# Designing a minibinder for a Pontibacillus S-layer homology protein

The target is an S-layer homology domain-containing protein from Pontibacillus.

Target sequence: MKFKDFDKDDFGFKEVQDLVMKDIIHGFMDNTFKPQNKITVRQAEILLENSTDEEVEVEMEGDLTFGKLAELFVDTLDLGETGSFEENVETMKDAGIFTEVEYTANDNVPRVKFSIFLHRALNN

Starting minibinder: MTREELRAAMREFFRENAEGIRARFGDPSKVPRRGVMEGLEVPRELKDDFDELFDEITAELRAASR

Predicted complex (target, then binder):
């Protein structure tokens, strides 16, 4: 699939391409990927269900922030006990999913970053 | 969201994207349904309703194009 707004030289392209080939994530009907769009918790649940074929149900809602993402992944991927944001970030780093030094709990997660995190989770 | 609200949202999706769907897939039934589910943020309790409505709506659209 070719995207108007996302190509092989862009950050995360290989990860997204693999997820597209696996029918886990899809572009939009106008041939865009929208790598910088924010993702909602409900969209993240759907993408996780596409990846695992297991039902994903969390009590979080609204836009996906890094705080919600870390809690979602730790819980649904059974990486450990959920805790504070700082504890969840350490769990995500131990799993190889988070690789940066700092994360801000209330920042929205861009679609391309979510895709990279999901790809890492599926291949760790 | 109710089943009928979901039906309306899905019909609007196919109407608004008709040209793109025809160009990329040829037939509405070939649209990746999981991509539509993500785009519309379909509630978990309506997942089965979504699958039924997808089949119904795409069949209606195919019949209308004959």
């Amino acid at each position: 699939m070719k995207f108007k707004d996302f190509d092989k030289d862009d950050f995360g392209f290989k990860e997204v391409q693999d997820l597209v080939m696996k029918d886990i994530i899809h572009g939009f009907m106008d041939n865009t990927f929208k790598p910088q769009n924010k993702i909602t918790v409900r969209q993240a649940e759907i993408l996780l269900e596409n990846s695992t074929d297991e039902e994903v149900e969390v009590e979080m809602e609204g836009d996906l922030t890094f705080g919600k993402l870390a809690e979602l992944f730790v819980d649904t991927l059974d990486l450990g006990e959920t805790g504070s944001f700082e504890e969840n970030v350490e769990t995500m780093k131990d799993a190889g999913i988070f690789t940066e030094v700092e994360y801000t709990a209330n920042d929205n997660v861009p679609r391309v970053k979510f895709s990279i995190f999901l790809h890492r989770a599926l291949n760790n | 969201m109710t089943r009928e609200e979901l039906r309306a949202a899905m019909r609007e999706f196919f109407r608004e994207n008709a040209e793109g769907i025809r160009a990329r897939f040829g037939d509405p039934s070939k649209v990746p349904r999981r991509g539509v589910m993500e785009g519309l943020e379909v509630p978990r309790e309506l997942k089965d309703d979504f699958d039924e409505l997808f089949d119904e709506i795409t069949a209606e659209l195919r019949a209308a194009s004959r």

Structures and outcomes here are computed, not measured, with each swap's effect inferred from a prediction of the complex.

1. The variant with the binder swaps Arg34Asn and Arg44Tyr shows poorer predicted binding than the starting design, which remains the incumbent, or best design so far. Originally, Arg34 in the binder's second helix rests against the target's Asn50, and Arg44, in the following loop, lies against the target's Glu57. The variant has no reliable placement on the target. Losing positive charge near acidic residues could matter, but neither swap can be singled out.

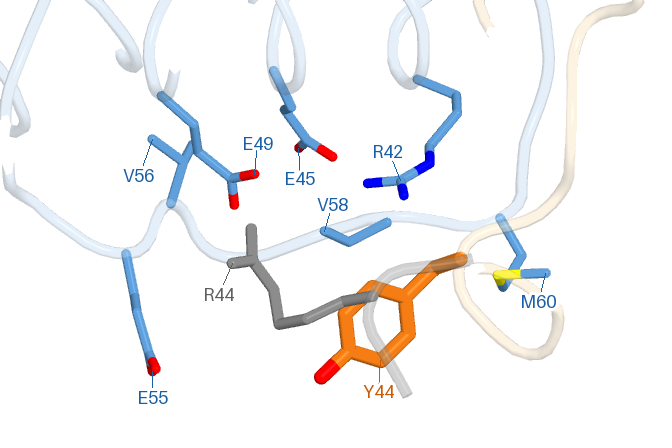
Arg44Tyr near the target's Arg42, Glu45, Glu49 and Glu55, with the old side chain in gray, the new one in orange and target residues in blue. Throughout, dashed lines are the polar contacts of just the one model drawn; a bond that most other predictions lack is treated as absent in the text.

2. With Pro32Asp and Arg34His, the interaction with the target is predicted to suffer. In the incumbent, loop residue Pro32 sits against the target's His26, while Arg34 reaches the target's Asn50. The variant's position is too uncertain to read new contacts. Aspartate gives up proline's rigidity, and histidine is shorter than arginine and usually neutral, so either could be responsible.

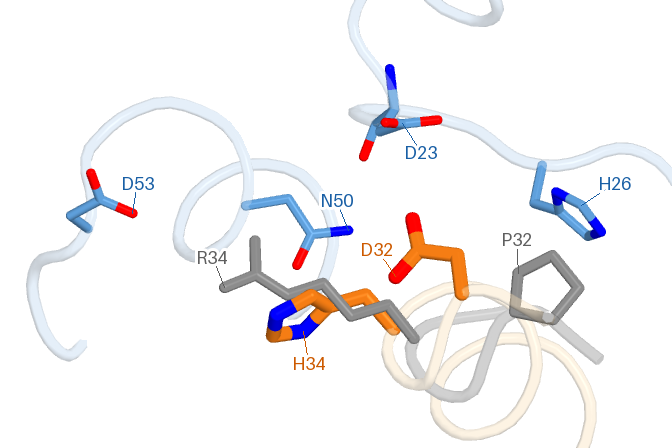
Pro32Asp and Arg34His beside the target's Asp23, His26, Asn50 and Asp53.

3. In the Arg44Ala variant, the modelled interaction weakens. Alanine trims away the long, positive side chain that lay against the target's Glu57, and the binder no longer finds a convincing place to dock. Since this swap comes alone, it suggests that the arginine helps anchor the loop, despite its modest contact.

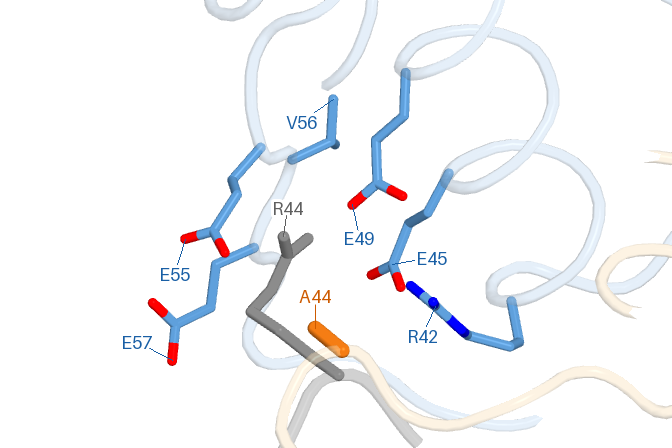
Arg44Ala near the target's Glu45, Glu49, Glu55 and Glu57.

4. The Glu38Asn, Val42Trp variant is expected to bind less well. Glu38, in the binder's second helix, lies against the target's Gln43 and Leu47, hydrogen-bonds to that glutamine through backbone, and forms a salt bridge with the target's Arg111. Binder Val42 makes a backbone hydrogen bond to target Arg42. No dependable arrangement emerges for the variant. Asparagine cannot form the salt bridge, and tryptophan may crowd the loop.

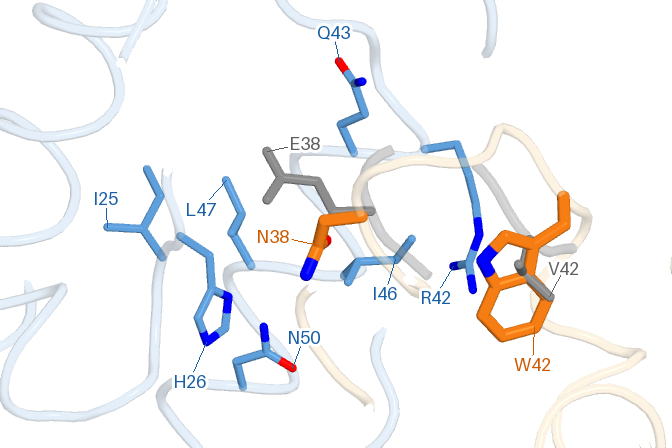
Glu38Asn and Val42Trp laid onto the incumbent's pose, near the target's Arg42, Gln43, Ile46 and Leu47.

5. The predicted interaction between the target and the Phe25Leu variant is essentially unaffected. Phe25 belongs to a first-helix cluster around the target's Met29, and the smaller leucine makes no lasting target contact. Elsewhere, binder Arg24 loses its hydrogen bond to the backbone of target Phe28, while binder Arg34 and Glu41 gain hydrogen bonds to target Asn50 and Gln43, respectively. These shifts may cancel out. The incumbent keeps its phenylalanine.

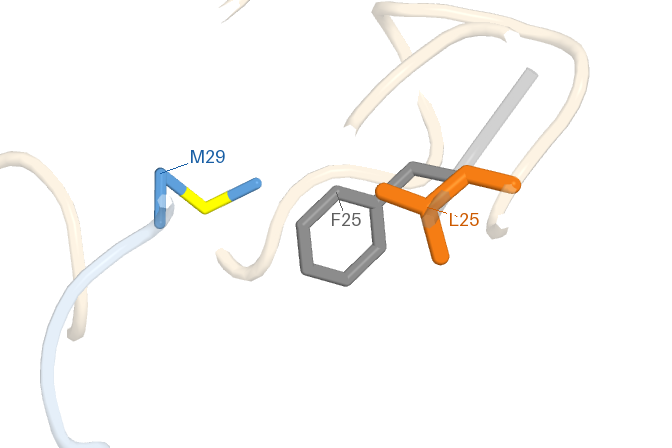
Phe25Leu beside the target's Met29.

6. In the Arg44Glu variant, the interaction is predicted to weaken. The swap reverses the charge of a loop residue that lay against the target's Glu57, and the model cannot place the binder with any certainty. Repulsion is plausible, but neutral alanine also lost ground, so the missing arginine is the simpler explanation.

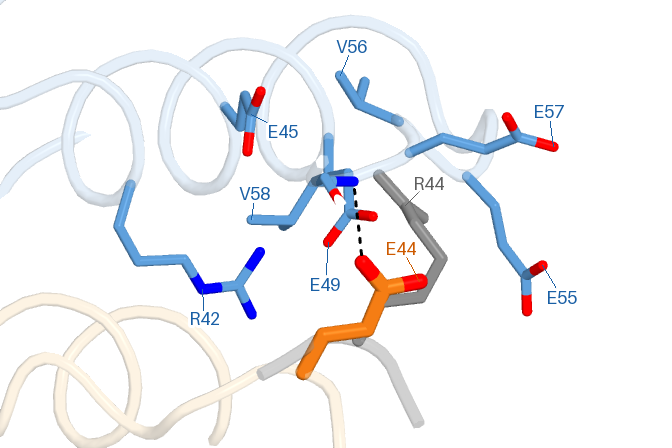
Arg44Glu near the target's Glu45, Glu49, Glu55 and Glu57.

7. The Arg44Trp variant shows poorer computed binding. Tryptophan offers plenty of surface in place of arginine's contact with the target's Glu57, yet the docking is again unresolved. Small, acidic and aromatic replacements have all fallen short, which suggests that this acidic stretch of the target prefers a long, positive partner.

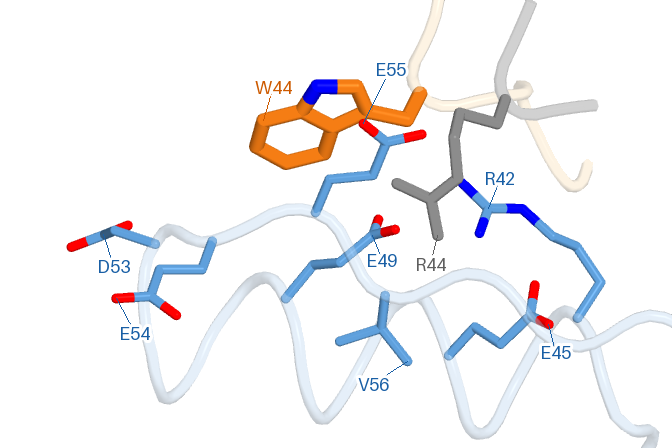
Arg44Trp near the target's Glu45, Glu49, Asp53 and Glu55.

8. With Lys30Arg, the predicted interaction benefits, and this variant becomes the incumbent. Neither lysine nor arginine at this loop position stays in touch with the target. The new contacts appear elsewhere: binder Arg34 hydrogen-bonds to target Asn50, and binder Arg44 forms a salt bridge with target Glu45. The effect may be indirect, perhaps through the loop's shape, but the contacts do not reveal how.

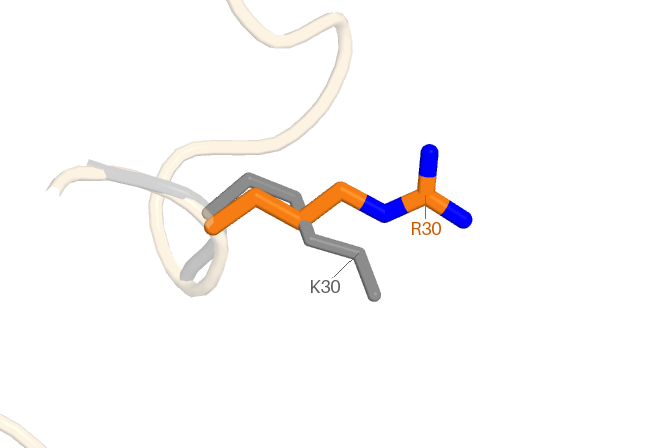
Lys30Arg, with no target residue close enough to be drawn.

9. In the Lys47Arg variant, the modelled interaction is weakened, so lysine stays. Lys47, in the third helix, forms a salt bridge with the target's Glu49. Arginine keeps it, adds another to target Glu45 and leans on target Ile46, but also approaches the target's positive Arg42. Binder Arg34 gains a bridge to Glu49, and binder Arg44 moves clear of Arg42. However, binder Val42 loses its backbone bond to Arg42, and binder Val31 leaves target Met29. The extra salt bridges may come at the expense of overall fit.

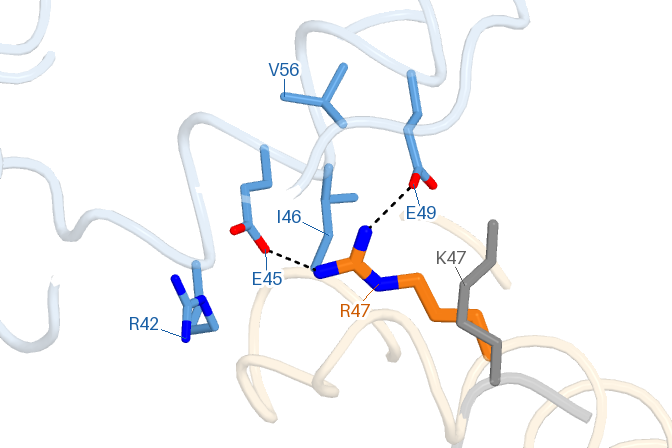
Lys47Arg among the target's Arg42, Glu45, Ile46 and Glu49.

10. The Val42Asp, Pro43Glu variant shows far poorer predicted binding. In the incumbent's loop, Val42 makes its backbone hydrogen bond to the target's Arg42, which binder Pro43 only grazes. Acidic side chains might seem natural partners for an arginine, but the variant has no trustworthy docked position. Removing a branched residue and a proline together may loosen the loop that presents that backbone.

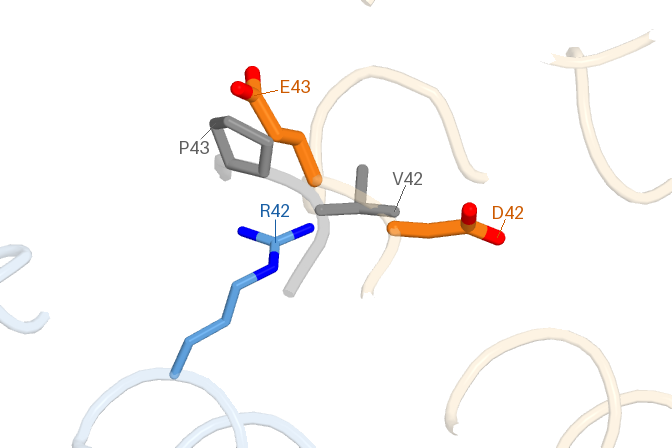
Val42Asp and Pro43Glu beside the target's Arg42.

11. With Met37Leu and Glu41Arg, the interaction is expected to suffer badly. Met37, in the second helix, only brushes the target's Ile46. Loop residue Glu41 does more, hydrogen-bonding to the target's Thr40 and nestling against it and the target's Arg42 and Gln43. The variant's placement is uncertain. Putting a positive charge beside Arg42 is a plausible cause, although the leucine's share is unknown.

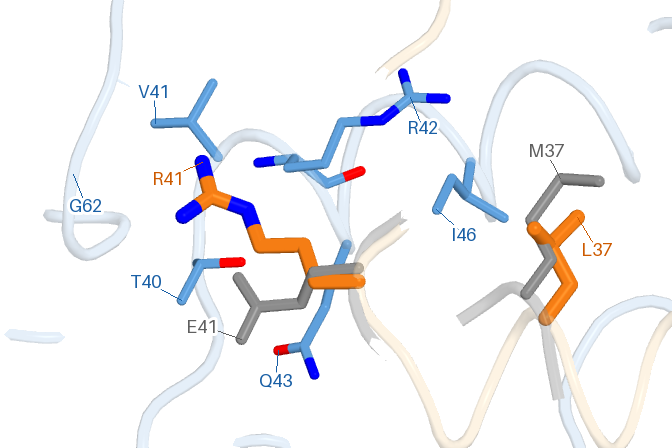
Met37Leu and Glu41Arg laid onto the incumbent's pose, near the target's Thr40, Arg42, Gln43 and Ile46.

12. In the Arg24Lys variant, the computed interaction weakens. Arg24, in the first helix, hydrogen-bonds to the target's Asn31 and to the backbone of its Phe28. Lysine keeps the charge and the Asn31 bond but misses the backbone. Arginine's longer reach and forked tip probably make it better at spanning these sites.

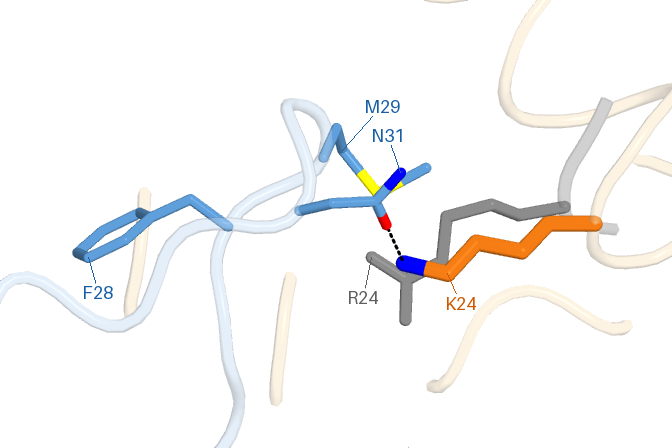
Arg24Lys beside the target's Phe28, Met29 and Asn31.

13. The Arg34Ile variant shows poorer predicted binding. In the current incumbent, Arg34 forms salt bridges with the target's Asp23 and Asp53, hydrogen-bonds to Asn50 and the Asp23 backbone, and lies against His26 and Asn50. Isoleucine rests on the target's Ile46 and Asn50 but can make none of those polar links. Hydrophobic contact seems a poor substitute in this acidic patch.

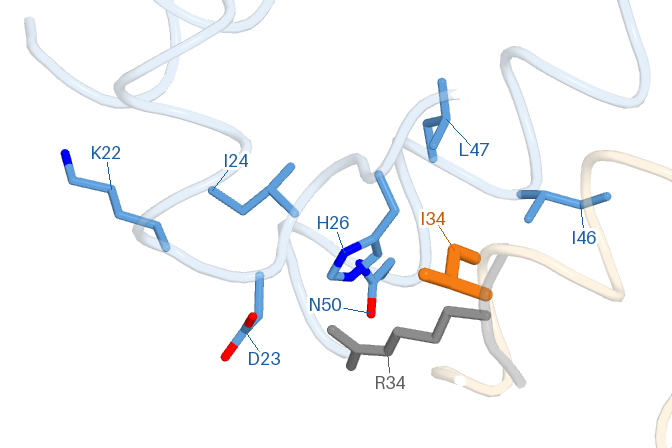
Arg34Ile near the target's Asp23, His26, Ile46 and Asn50.

14. The modelled interaction between the target and the Glu38Thr variant suffers. Glutamate stretches past the target's Gln43 and Leu47 to pair with its Arg111, whereas the threonine variant has no well-defined place on the target. Threonine is short and less comfortable in a helix, so lost reach or a disturbed second helix could account for this.

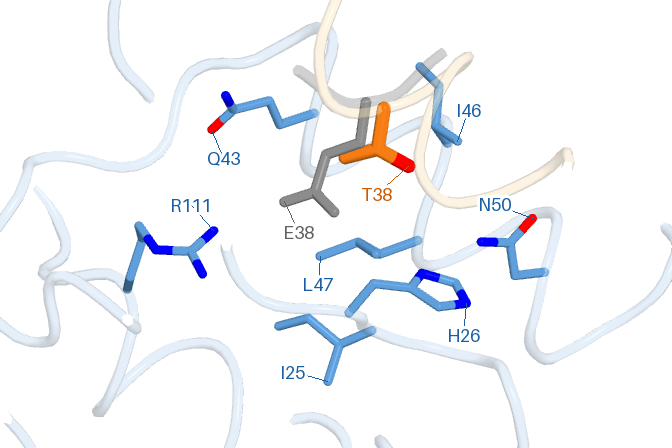
Glu38Thr near the target's Gln43, Ile46, Leu47 and Arg111.

15. With Glu41Arg and Val42Ala, the interaction is predicted to weaken greatly. The incumbent uses Glu41 to grip the target's Thr40, Arg42 and Gln43, and Val42 for a backbone bond to Arg42. No credible docking survives the swaps. Both variants carrying Glu41Arg have fared very poorly, which casts suspicion on the charge reversal, though it has not been tested alone.

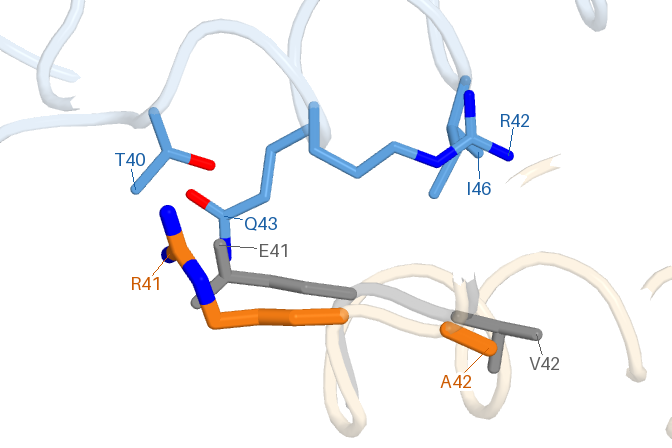
Glu41Arg and Val42Ala laid onto the incumbent's pose, near the target's Thr40, Arg42 and Gln43.

16. The Met37Lys, Gly39Gln variant shows much better predicted binding and takes over as incumbent, with Lys30Arg retained. In the second helix, Gly39 had no persistent target contact, while glutamine settles against the target's Phe28. Replacing glycine may also steady the helix. Lys37 trades methionine's faint touch on target Ile46 for a spot near target Arg42, a meeting of like charges that does not explain a gain. Glutamine offers the easier explanation, but the credit belongs to the pair.

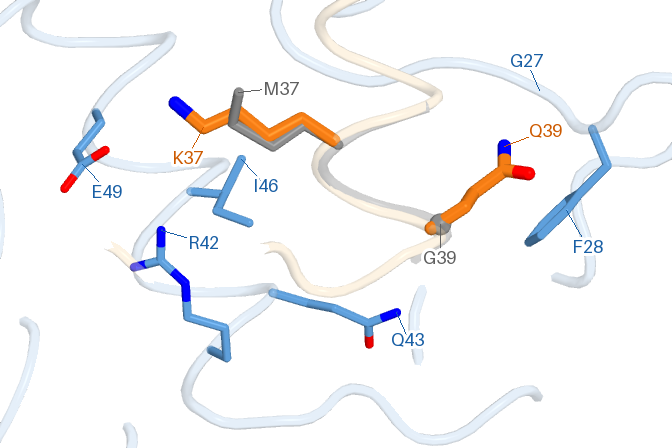
Met37Lys and Gly39Gln near the target's Phe28, Arg42, Gln43 and Ile46.

17. With Glu38Tyr, the computed interaction benefits, giving a new incumbent. Glutamate lay against the target's Gln43 and Leu47 and formed a salt bridge with its Arg111. Tyrosine exchanges that bridge for a hydrogen bond, keeps the other contacts, and adds packing against the target's Ile39 and Arg111, with a backbone bond to Gln43. A broad ring with a polar tip appears to suit this partly hydrophobic site, so negative charge is not required.

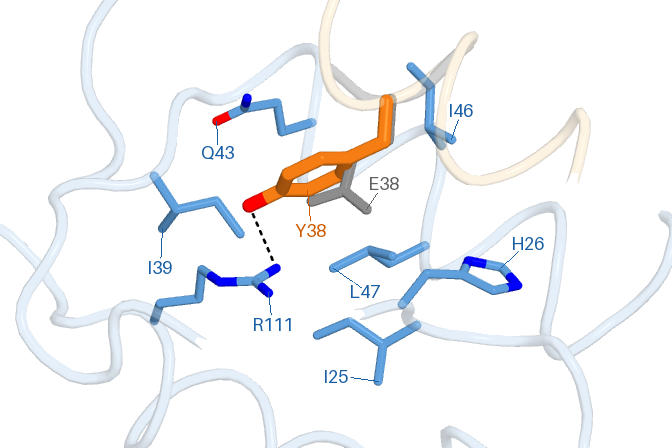
Glu38Tyr among the target's Ile39, Gln43, Leu47 and Arg111.

18. In the Arg34Asp, Glu41Ser variant, the predicted interaction is sharply weakened. Asp34 still touches the target's Asn50, but arginine's hydrogen bonds and its salt bridges to target Asp23 and Asp53 are gone. Ser41 loses glutamate's hydrogen bond to target Thr40 and only skims that residue, Arg42 and Gln43. Binder Val31 also leaves target Met29, and binder Lys37 moves away from Arg42. Separate anchors erode together, so their shares of the loss are unclear.

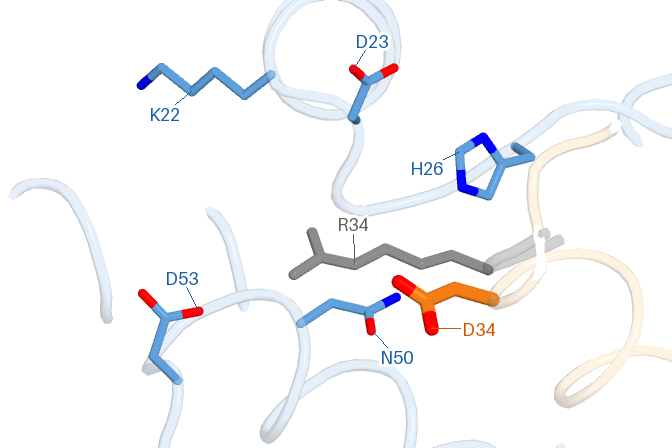
Arg34Asp near the target's Asp23, His26, Asn50 and Asp53.

19. The Tyr38Met variant shows far poorer predicted binding. Methionine lies against the target's Gln43, Ile46 and Leu47, but gives up tyrosine's contact with Ile39, the backbone bond to Gln43 and all engagement with Arg111. A hydrophobic side chain alone seems insufficient. Glutamate and tyrosine, each preferred over the other residues compared with it except in their own head-to-head, share the ability to reach Arg111 with a polar tip.

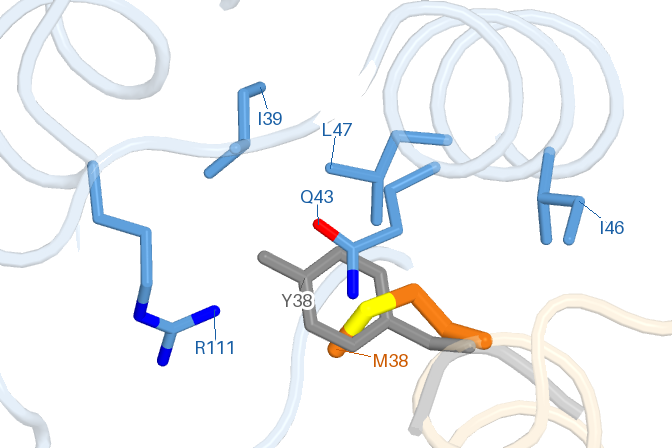
Tyr38Met among the target's Ile39, Gln43, Ile46, Leu47 and Arg111.

The best design overall is variant 17, carrying Lys30Arg, Met37Lys, Glu38Tyr and Gly39Gln. It is predicted to bind far better than the starting design, with a confidently modelled interface.

Final minibinder: MTREELRAAMREFFRENAEGIRARFGDPSRVPRRGVKYQLEVPRELKDDFDELFDEITAELRAASR

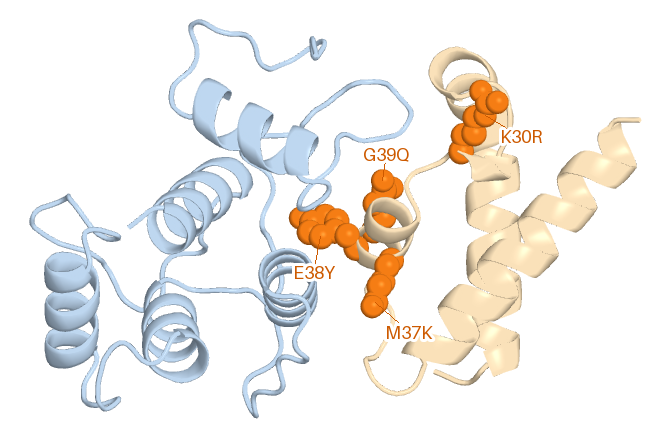
The final complex, with the target in pale blue, the binder in pale orange and the side chains that differ from the start as orange spheres.

So what does this target want? In the binder's second helix, the predictions favor arginine at 34, for the target's Asp23, Asp53 and Asn50, and tyrosine at 38, to cover the target's Ile39, Gln43 and Leu47 while hydrogen-bonding to Arg111. They also favor Lys37 and Gln39 as a pair, with the glutamine against target Phe28.

In the following loop, the preferred arrangement has Glu41 at the target's Thr40, the backbone of Val42 bonded to target Arg42, and Arg44 facing target Glu55 and Glu57. Toward the binder's N-terminus, Phe13, Asn17, Ile21, Phe25 and Val31 surround the target's Met29, although leucine is tolerated at 25. Pro32 rests on target His26, and Arg24 reaches the backbone of target Phe28. Arginine is also favored at 30, without any direct contact.

The predictions argue against replacing the arginines at 24, 34 and 44, putting a short or purely hydrophobic side chain at 38, or exchanging Lys47 for arginine. Making position 41 positive or positions 42 and 43 acidic also looks risky, though that evidence comes only from paired swaps.